# Designing a minibinder against ribosome assembly protein YhbY

The target is ribosome assembly protein YhbY from Methanobacteriaceae.

Target sequence: MNQASSALTINIGKSGVNDNVIEEIKRQLKSNEIVRLKFAKSIAKNKDDYISNIVSKTKSNLIDVRGHVAIIYKKKS

Starting binder: MTEAEKEILEYLESKNPDDVVVFEGDDFTLIFENGFVKVVENGKIIDLAFVDSLEEFLEFFGGYLNKVKYIRRKEQ

Modelled complex:
Amino acid sequence: MNQASSALTINIGKSGVNDNVIEEIKRQLKSNEIVRLKFAKSIAKNKDDYISNIVSKTKSNLIDVRGHVAIIYKKKS
Amino acid sequence: MTEAEKEILEYLESKNPDDVVVFEGDDFTLIFENGFVKVVENGKIIDLAFVDSLEEFLEFFGGYLNKVKYIRRKEQ
């Protein structure tokens, strides 16, 4: 999606998704509504599990997945 | 290994949550804090990651290292 190409990128590495990562994603969604999640090569094979966990914990929506990048959205309340 | 890469390794090996390392470029700042690397441009975070290794850092932020002018360390 073209509007997502300029969105903030949060890179997810081997440490996975801890509480600090979740809180940062929440903070950025509050400011931007759209966030790009880029998964390190080493964990990309597990990205679907990570995406499901992130979407659940942040109450966001998965918009698109291309390669190692997932786009998530949360409407500002 | 470059001086910047050596600083990154030392930061990652220390695991000290009070350590803050700052890499300054002309138009951006890389801030290493609490296991996060944040790229700040014009007062806004444009990239960030929780980084456990130099390899992951280079994968995510390697393009910034060539543009770094200063490295400094803060103690909290």
């Amino acid at each position: 999606m073209n509007q997502a190409s300029s969105a903030l990128t949060i890179n997810i590495g081997k440490s996975g998704v801890n509480d600090n990562v979740i809180e940062e994603i929440k903070r950025q969604l509050k400011s931007n509504e759209i966030v790009r999640l880029k998964f390190a090569k080493s964990i990309a094979k597990n990205k679907d599990d990570y995406i499901s966990n992130i979407v659940s914990k942040t109450k966001s929506n998965l918009i698109d997945v291309r390669g190692h990048v997932a786009i998530i959205y949360k409407k500002k309340s | 290994m470059t001086e910047a890469e050596k600083e990154i390794l030392e930061y990652l090996e220390s695991k000290n949550p009070d350590d803050v390392v700052v890499f300054e470029g002309d138009d951006f700042t890389l801030i290493f804090e609490n296991g996060f690397v944040k790229v700040v441009e014009n007062g806004k975070i444009i990239d960030l990651a929780f980084v456990d290794s130099l390899e992951e850092f280079l994968e995510f932020f390697g393009g910034y290292l060539n543009k770094v002018k200063y490295i400094r360390r803060k103690e909290q």

Nothing here is measured: every structure and every effect on binding is a computed prediction.

## Strands 1, 3 and 4

Step 1 combines Asp19Leu and Phe36Leu, and the binder's predicted hold on the target tightens. Position 19, in strand 1, has no lasting target contact with either side chain. Phe36, in strand 3, lies against the target's helical residues Asn20 and Val21, whereas the smaller Leu36 only grazes Glu24. Meanwhile the binder's Phe50 picks up packing against target Val21 and Glu24. Removing one ring may let another settle against that helix, although neither substitution is tested alone. Both are carried forward in the incumbent, the best design so far.

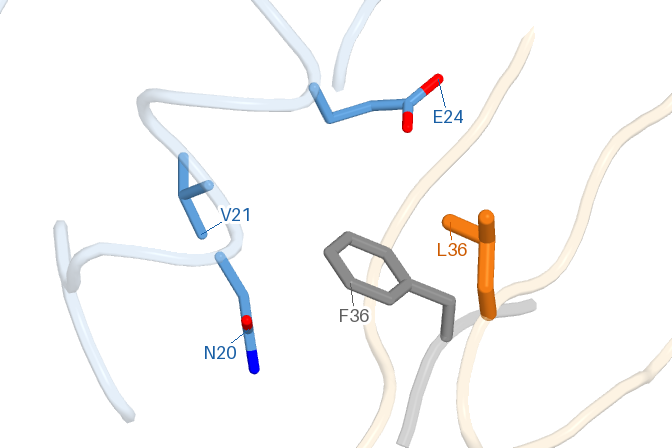
Phe36Leu beside target Asn20, Val21 and Glu24, with the old side chain in gray, the new one in orange and target residues in blue. These views use one predicted model apiece and draw its polar contacts as dashes; only those that persist from model to model count as bonds in the text.

In step 2, the Asp47Pro and Leu48Ile variant is predicted to underperform the incumbent by a wide margin. Both positions are in strand 4. Asp47 only brushes target Leu8, Thr9 and Asn11, but Leu48 pairs its backbone with Thr9 and Asn11 and rests its side chain on Leu8, Ile10, Glu24 and Gln28. The variant cannot be placed reliably on the target, so there are no new contacts to compare. Proline lacks a backbone NH and fits poorly within a sheet, so it could distort this strand, but the step does not separate its effect from that of isoleucine.

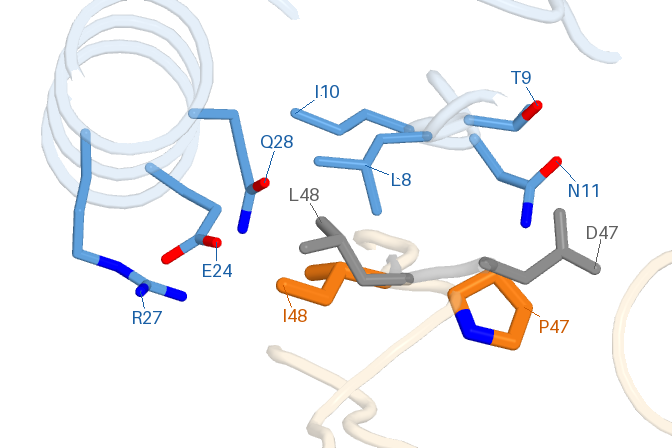
Asp47Pro and Leu48Ile, with target Leu8 through Asn11, Glu24, Arg27 and Gln28.

Step 3 is Asp47Ser, and of the two designs, incumbent and variant, the better predicted binder is the variant. Where aspartate makes only glancing contacts, serine forms a hydrogen bond to target Asn11. A small, neutral hydroxyl plausibly suits the edge of an interface better than a carboxylate, which is costly to shield from water. Ser47 is kept.

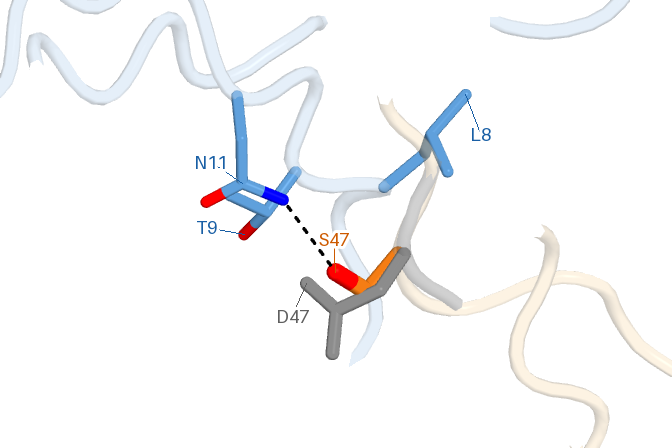
Asp47Ser next to target Leu8, Thr9 and Asn11.

In step 4, predicted binding with Leu48Ile alone worsens. The backbone hydrogen bonds to target Thr9 and Asn11 survive, as does packing on Leu8, Glu24 and Gln28, but the contact with Ile10 disappears. Isoleucine is the same size as leucine but branches closer to the backbone, so shape is the likely problem. The setback is smaller than in step 2, which suggests that proline adds to the damage there. Leu48 stays.

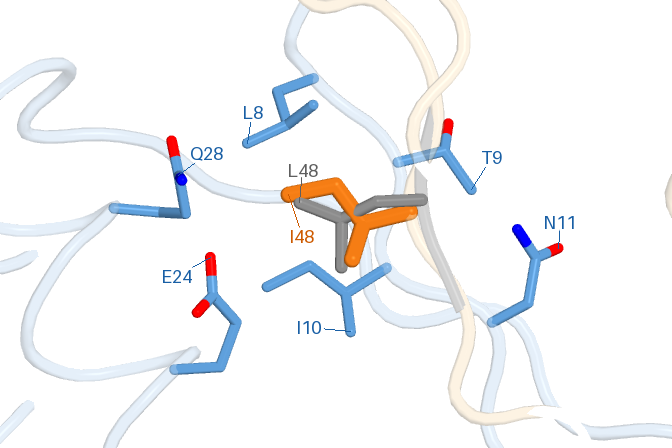
Leu48Ile among target Leu8, Thr9, Ile10, Asn11, Glu24 and Gln28.

## The helices and the strand pairing

Step 5 evaluates Leu9Lys, and this binder is expected to bind more strongly than the incumbent. Position 9 lies in the binder's helix 1, and neither leucine nor lysine makes a sustained contact with the target, so the interface offers no explanation. Lysine is comfortable in helices and might benefit this glutamate-rich one, but that is conjecture. Lys9 joins the incumbent.

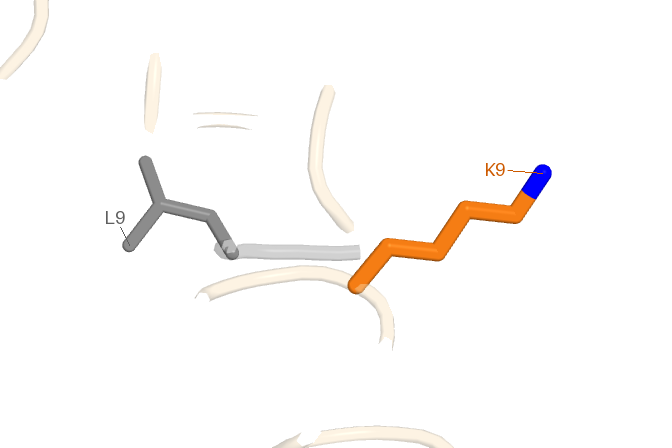
Leu9Lys, with no target residue near enough to be drawn.

In step 6, Ile46Val together with Gly63Pro has essentially no effect on predicted binding. Position 46, in strand 4, forms a backbone hydrogen bond with target Thr9 as either isoleucine or valine. Position 63, in helix 2, stays clear of the target as either glycine or proline. The contacts at these positions are the same, and neither substitution is adopted.

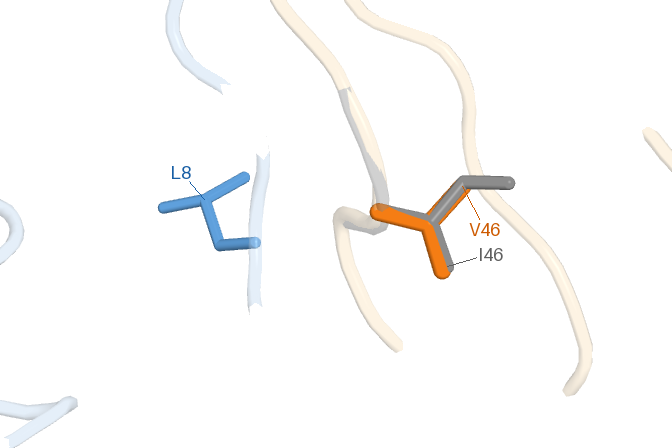
Ile46Val near target Leu8.

With Ile46Phe and Leu48Trp in step 7, the modelled hold on the target loosens sharply. Both aromatic residues retain their backbone pairing, and the binder's Ser47 even gains a hydrogen bond to the backbone of target Thr9. Trp48 still lies on target Ile10 and Glu24 but no longer reaches Gln28, and the binder's Phe50 loses its packing on Glu24. An indole may be too bulky for the space between the target's strand and helix, though Phe46 could share the blame. Either way, intact strand pairing is not enough, and the pair is dropped.

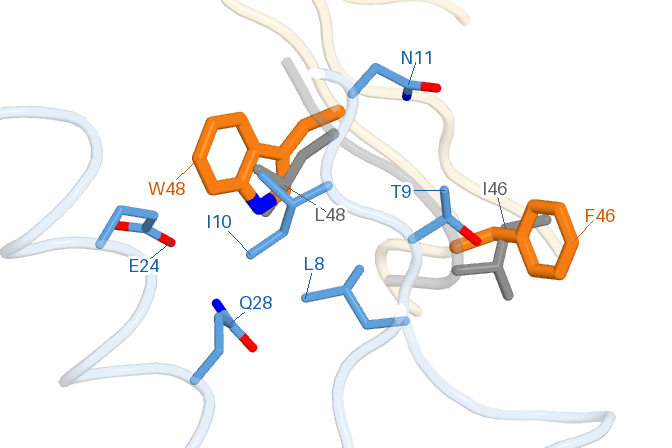
Ile46Phe and Leu48Trp, with target Leu8 through Asn11, Glu24 and Gln28.

In step 8, the Ile46Val variant's predicted binding parallels that of the incumbent. As in step 6, the backbone hydrogen bond to target Thr9 persists. Valine and isoleucine both favor strands, and because the contact runs through the main chain, the missing carbon probably matters little. The comparison also suggests that Gly63Pro is roughly neutral. Ile46 remains.

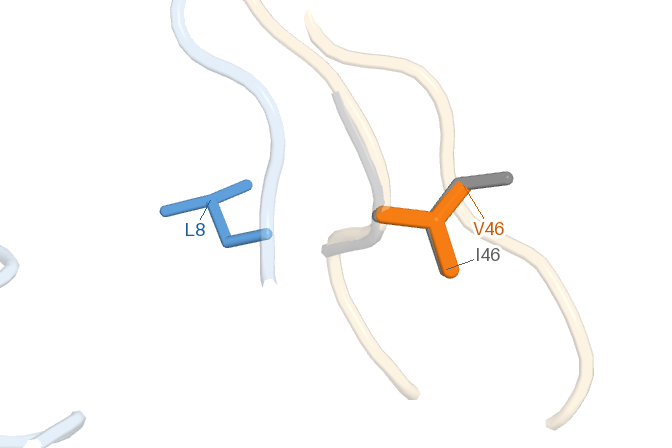
Ile46Val as a single substitution, beside target Leu8.

## Helix 2 and the neighboring strands

Step 9 pairs Phe60Tyr with Phe61Val, and between incumbent and variant, the better predicted binder is the incumbent by far. Phe60, in helix 2, sits against target Asn11, Gly13 and Ala40, while Tyr60 manages only a light touch on Asn11. Phe61 just skims Asn11, and Val61 has no consistent target contact. The binder's Glu56 also comes off target Gly13, and Glu59 loses both its packing on Ala40 and its hydrogen bond to the Lys41 backbone. Helix 2 appears to sit less snugly overall, perhaps because of the added hydroxyl, the missing ring or both.

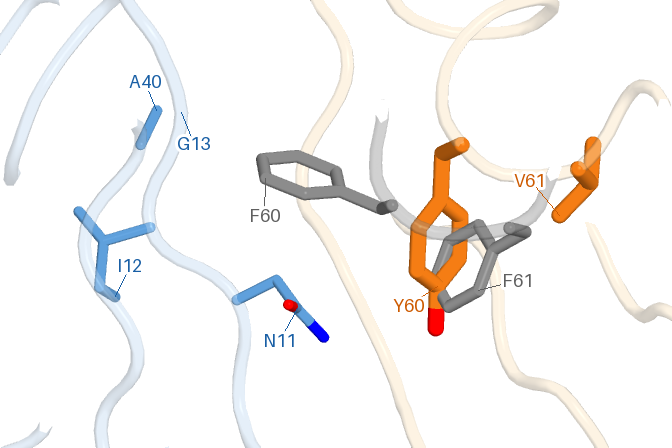
Phe60Tyr and Phe61Val, with target Asn11, Ile12, Gly13 and Ala40.

In step 10, computed binding with Phe50Tyr and Glu56Met worsens greatly. Tyr50 covers the same target residues as Phe50, namely Asn20, Val21 and Glu24. Glu56, in helix 2, lies on target Gly13 and hydrogen-bonds to the backbone of Lys14, whereas Met56 rests on Ser15 instead. Elsewhere, binder Leu48 loses target Gln28, and binder Glu59 loses its bond to the Lys41 backbone. A new salt bridge from binder Glu55 to target Lys14, and new packing of binder Phe60 on Ile12, do not compensate. Methionine cannot replace a carboxylate as a hydrogen-bond partner, which may contribute, but the tyrosine cannot be cleared. Neither is kept.

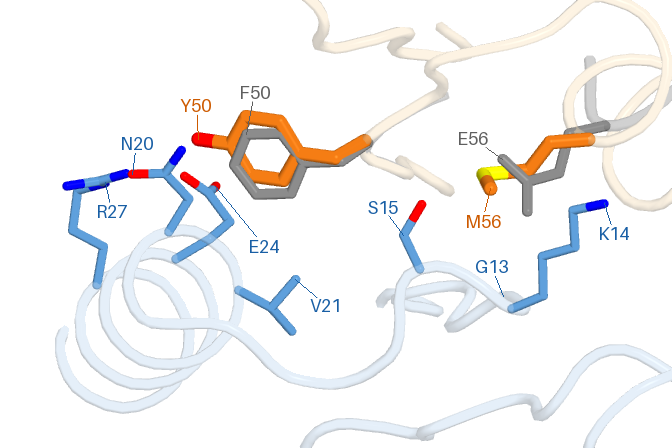
Phe50Tyr and Glu56Met, with target Gly13 through Ser15, Asn20, Val21, Glu24 and Arg27.

Step 11 evaluates Glu33Lys with Tyr64Trp, and this design is predicted to bind more strongly than the incumbent. Position 33 is in strand 2 and position 64 is in helix 2, and neither engages the target before or after. The contacts therefore leave the gain unexplained. The charge reversal or the larger ring might help the binder's own fold, but their effects cannot be told apart. Both are carried forward.

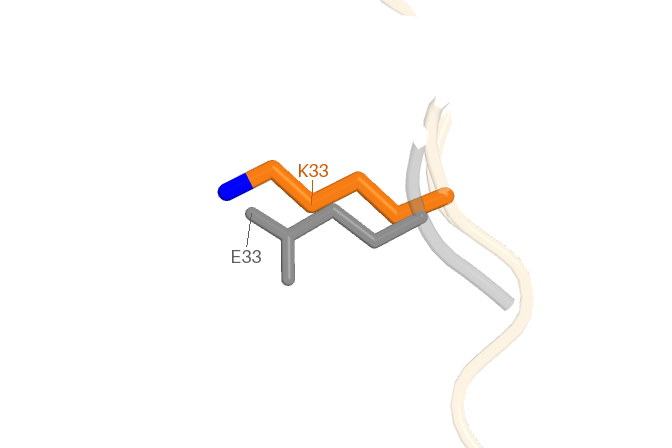
Glu33Lys, with no target residue within drawing range.

## Along strand 4

In step 12, Ile45Ala with Ile46Glu weakens predicted binding. Ile45 makes a hydrophobic contact with target Leu8, which the short alanine scarcely reaches. Glu46 preserves the backbone hydrogen bond to target Thr9, as valine and phenylalanine do. Reduced cover for Leu8 is a reasonable explanation, although glutamate is also a poorer strand former than isoleucine. Both isoleucines stay.

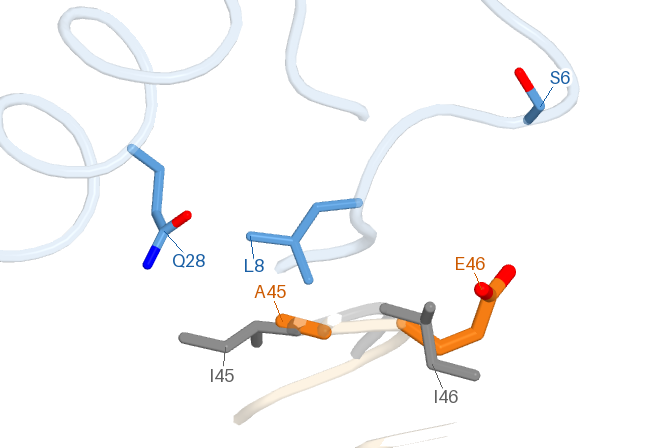
Ile45Ala and Ile46Glu, with target Ser6, Leu8 and Gln28.

With Ala49Leu and Phe60Glu in step 13, the binder's predicted hold on the target becomes much looser. Leu49 lies against target Asn11 just as Ala49 does, so its extra bulk reaches no new partner. Glu60 keeps target Ala40 but gives up the Asn11 and Gly13 contacts made by phenylalanine. Binder Phe61 now packs against Asn11, while Glu59 loses Ala40 and the Lys41 backbone. A charged, flexible side chain is probably a poor replacement for a flat nonpolar ring here, though crowding by Leu49 may also matter. The incumbent stands.

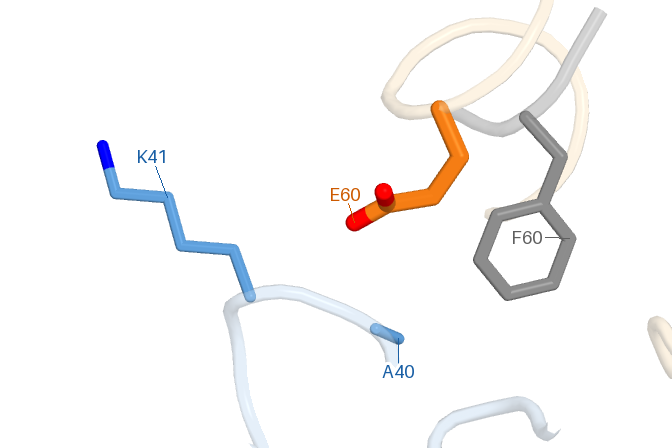
Phe60Glu near target Ala40 and Lys41, with the old binder superimposed on the new pose.

## The aromatics of helix 2 and the nearby loop

In step 14, the Phe61Tyr variant's predicted binding falls short of the incumbent's. Tyrosine turns a marginal contact with target Asn11 into a hydrogen bond, and binder Ser47 gains packing and a hydrogen bond to the backbone at target Thr9. However, binder Ile45 and Leu48 both lose target Leu8, and Leu48 gives up one backbone hydrogen bond to Asn11. The new polar contacts seem to come at the cost of strand 4's fit, so Phe61 is retained.

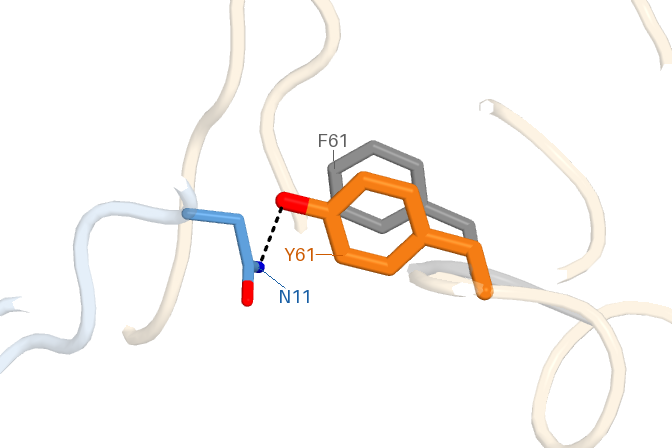
Phe61Tyr beside target Asn11.

Step 15 is Phe60Tyr alone, and of the two designs, the incumbent is the better predicted binder. Tyr60 still packs against target Asn11 but loses Gly13 and Ala40. Binder Glu56 and Glu59 lose their hydrogen bonds to the backbones of target Lys14 and Lys41, and Glu59 leaves Ala40. New packing of binder Leu36 on target Glu24 does not offset this. The hydroxyl probably fits badly in a spot that suits a plain ring. The drop is milder than in step 9, suggesting that Phe61Val carries its own cost there.

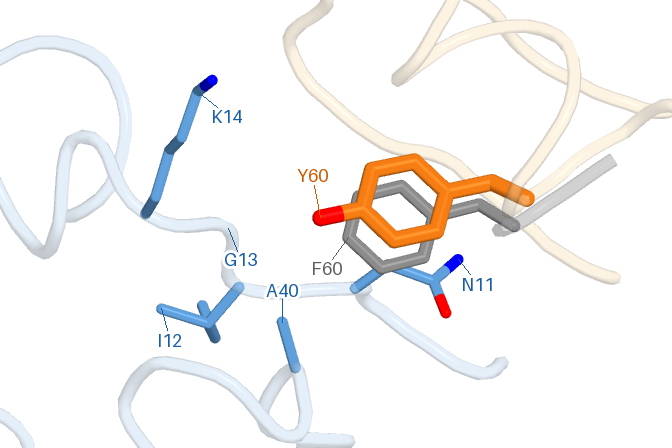
Phe60Tyr, with target Asn11 through Lys14 and Ala40.

In step 16, predicted binding with Asp52Tyr holds about level. Asp52, in the loop after strand 4, hydrogen-bonds to target Ser15. Tyrosine instead lies against Ser15 and hydrogen-bonds to Asn18, while binder Glu56 and Glu59 lose the same contacts as in step 15. Gains and losses may cancel, or those glutamate contacts may matter less than Phe60's own packing. Asp52 stays.

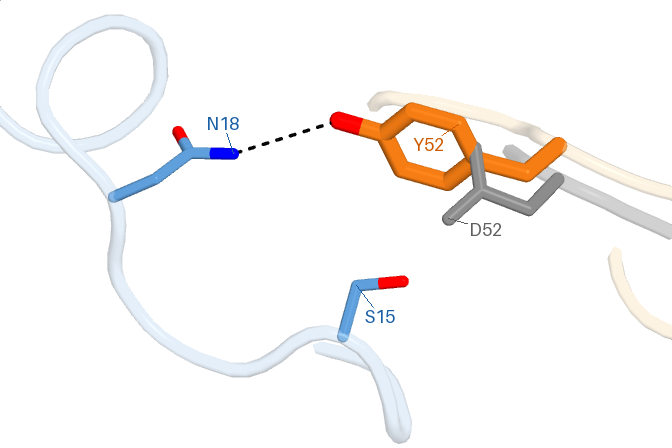
Asp52Tyr with target Ser15 and Asn18.

## The resulting interface

The best design is the incumbent from step 11, carrying Leu9Lys, Asp19Leu, Glu33Lys, Phe36Leu, Asp47Ser and Tyr64Trp. It is predicted to bind far better than the starting design, and its interface is modelled with confidence.

Final binder: MTEAEKEIKEYLESKNPDLVVVFEGDDFTLIFKNGLVKVVENGKIISLAFVDSLEEFLEFFGGWLNKVKYIRRKEQ

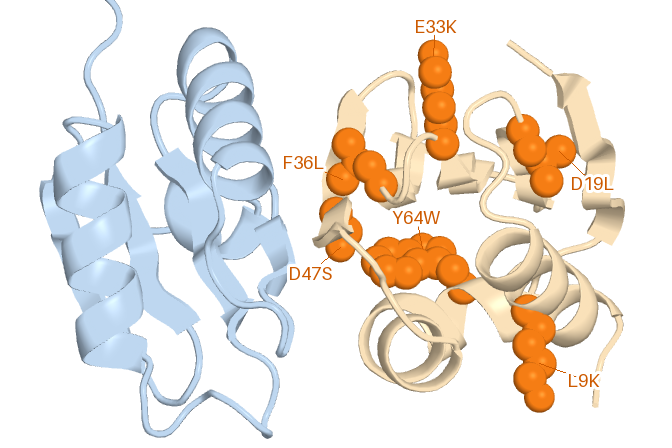
The whole final complex, with the target in pale blue, the binder in pale orange and side chains that differ from the start as orange spheres.

The predictions favor a binder whose strand 4 pairs with target Thr9 and Asn11 through the backbones of positions 46 and 48. Position 48 does best as leucine, reaching target Leu8, Ile10, Glu24 and Gln28, while position 46 accepts isoleucine or valine. Position 47 prefers serine to aspartate, giving target Asn11 a small hydrogen-bond partner. The best design also covers target Leu8 with Ile45, Asn11 with Ala49, and the helix at Asn20, Val21 and Glu24 with Phe50, although these positions are varied only in pairs.

On helix 2, the predictions favor phenylalanine at 60, against target Asn11, Gly13 and Ala40, and phenylalanine at 61 beside it. Glu56 and Glu59 add hydrogen bonds to the target's loop backbone, of less certain value, and position 52 tolerates aspartate or tyrosine. Changes away from the interface can also help, for reasons the contacts do not show.

The predictions argue against isoleucine at 48 and tyrosine at 60 or 61. Proline at 47, large aromatics at 46 and 48, and a charge at 60 are also suspect, though only from paired substitutions. Above all, they favor preserving the close packing around the paired strands, since a new hydrogen bond or salt bridge does not reliably make up for losing it.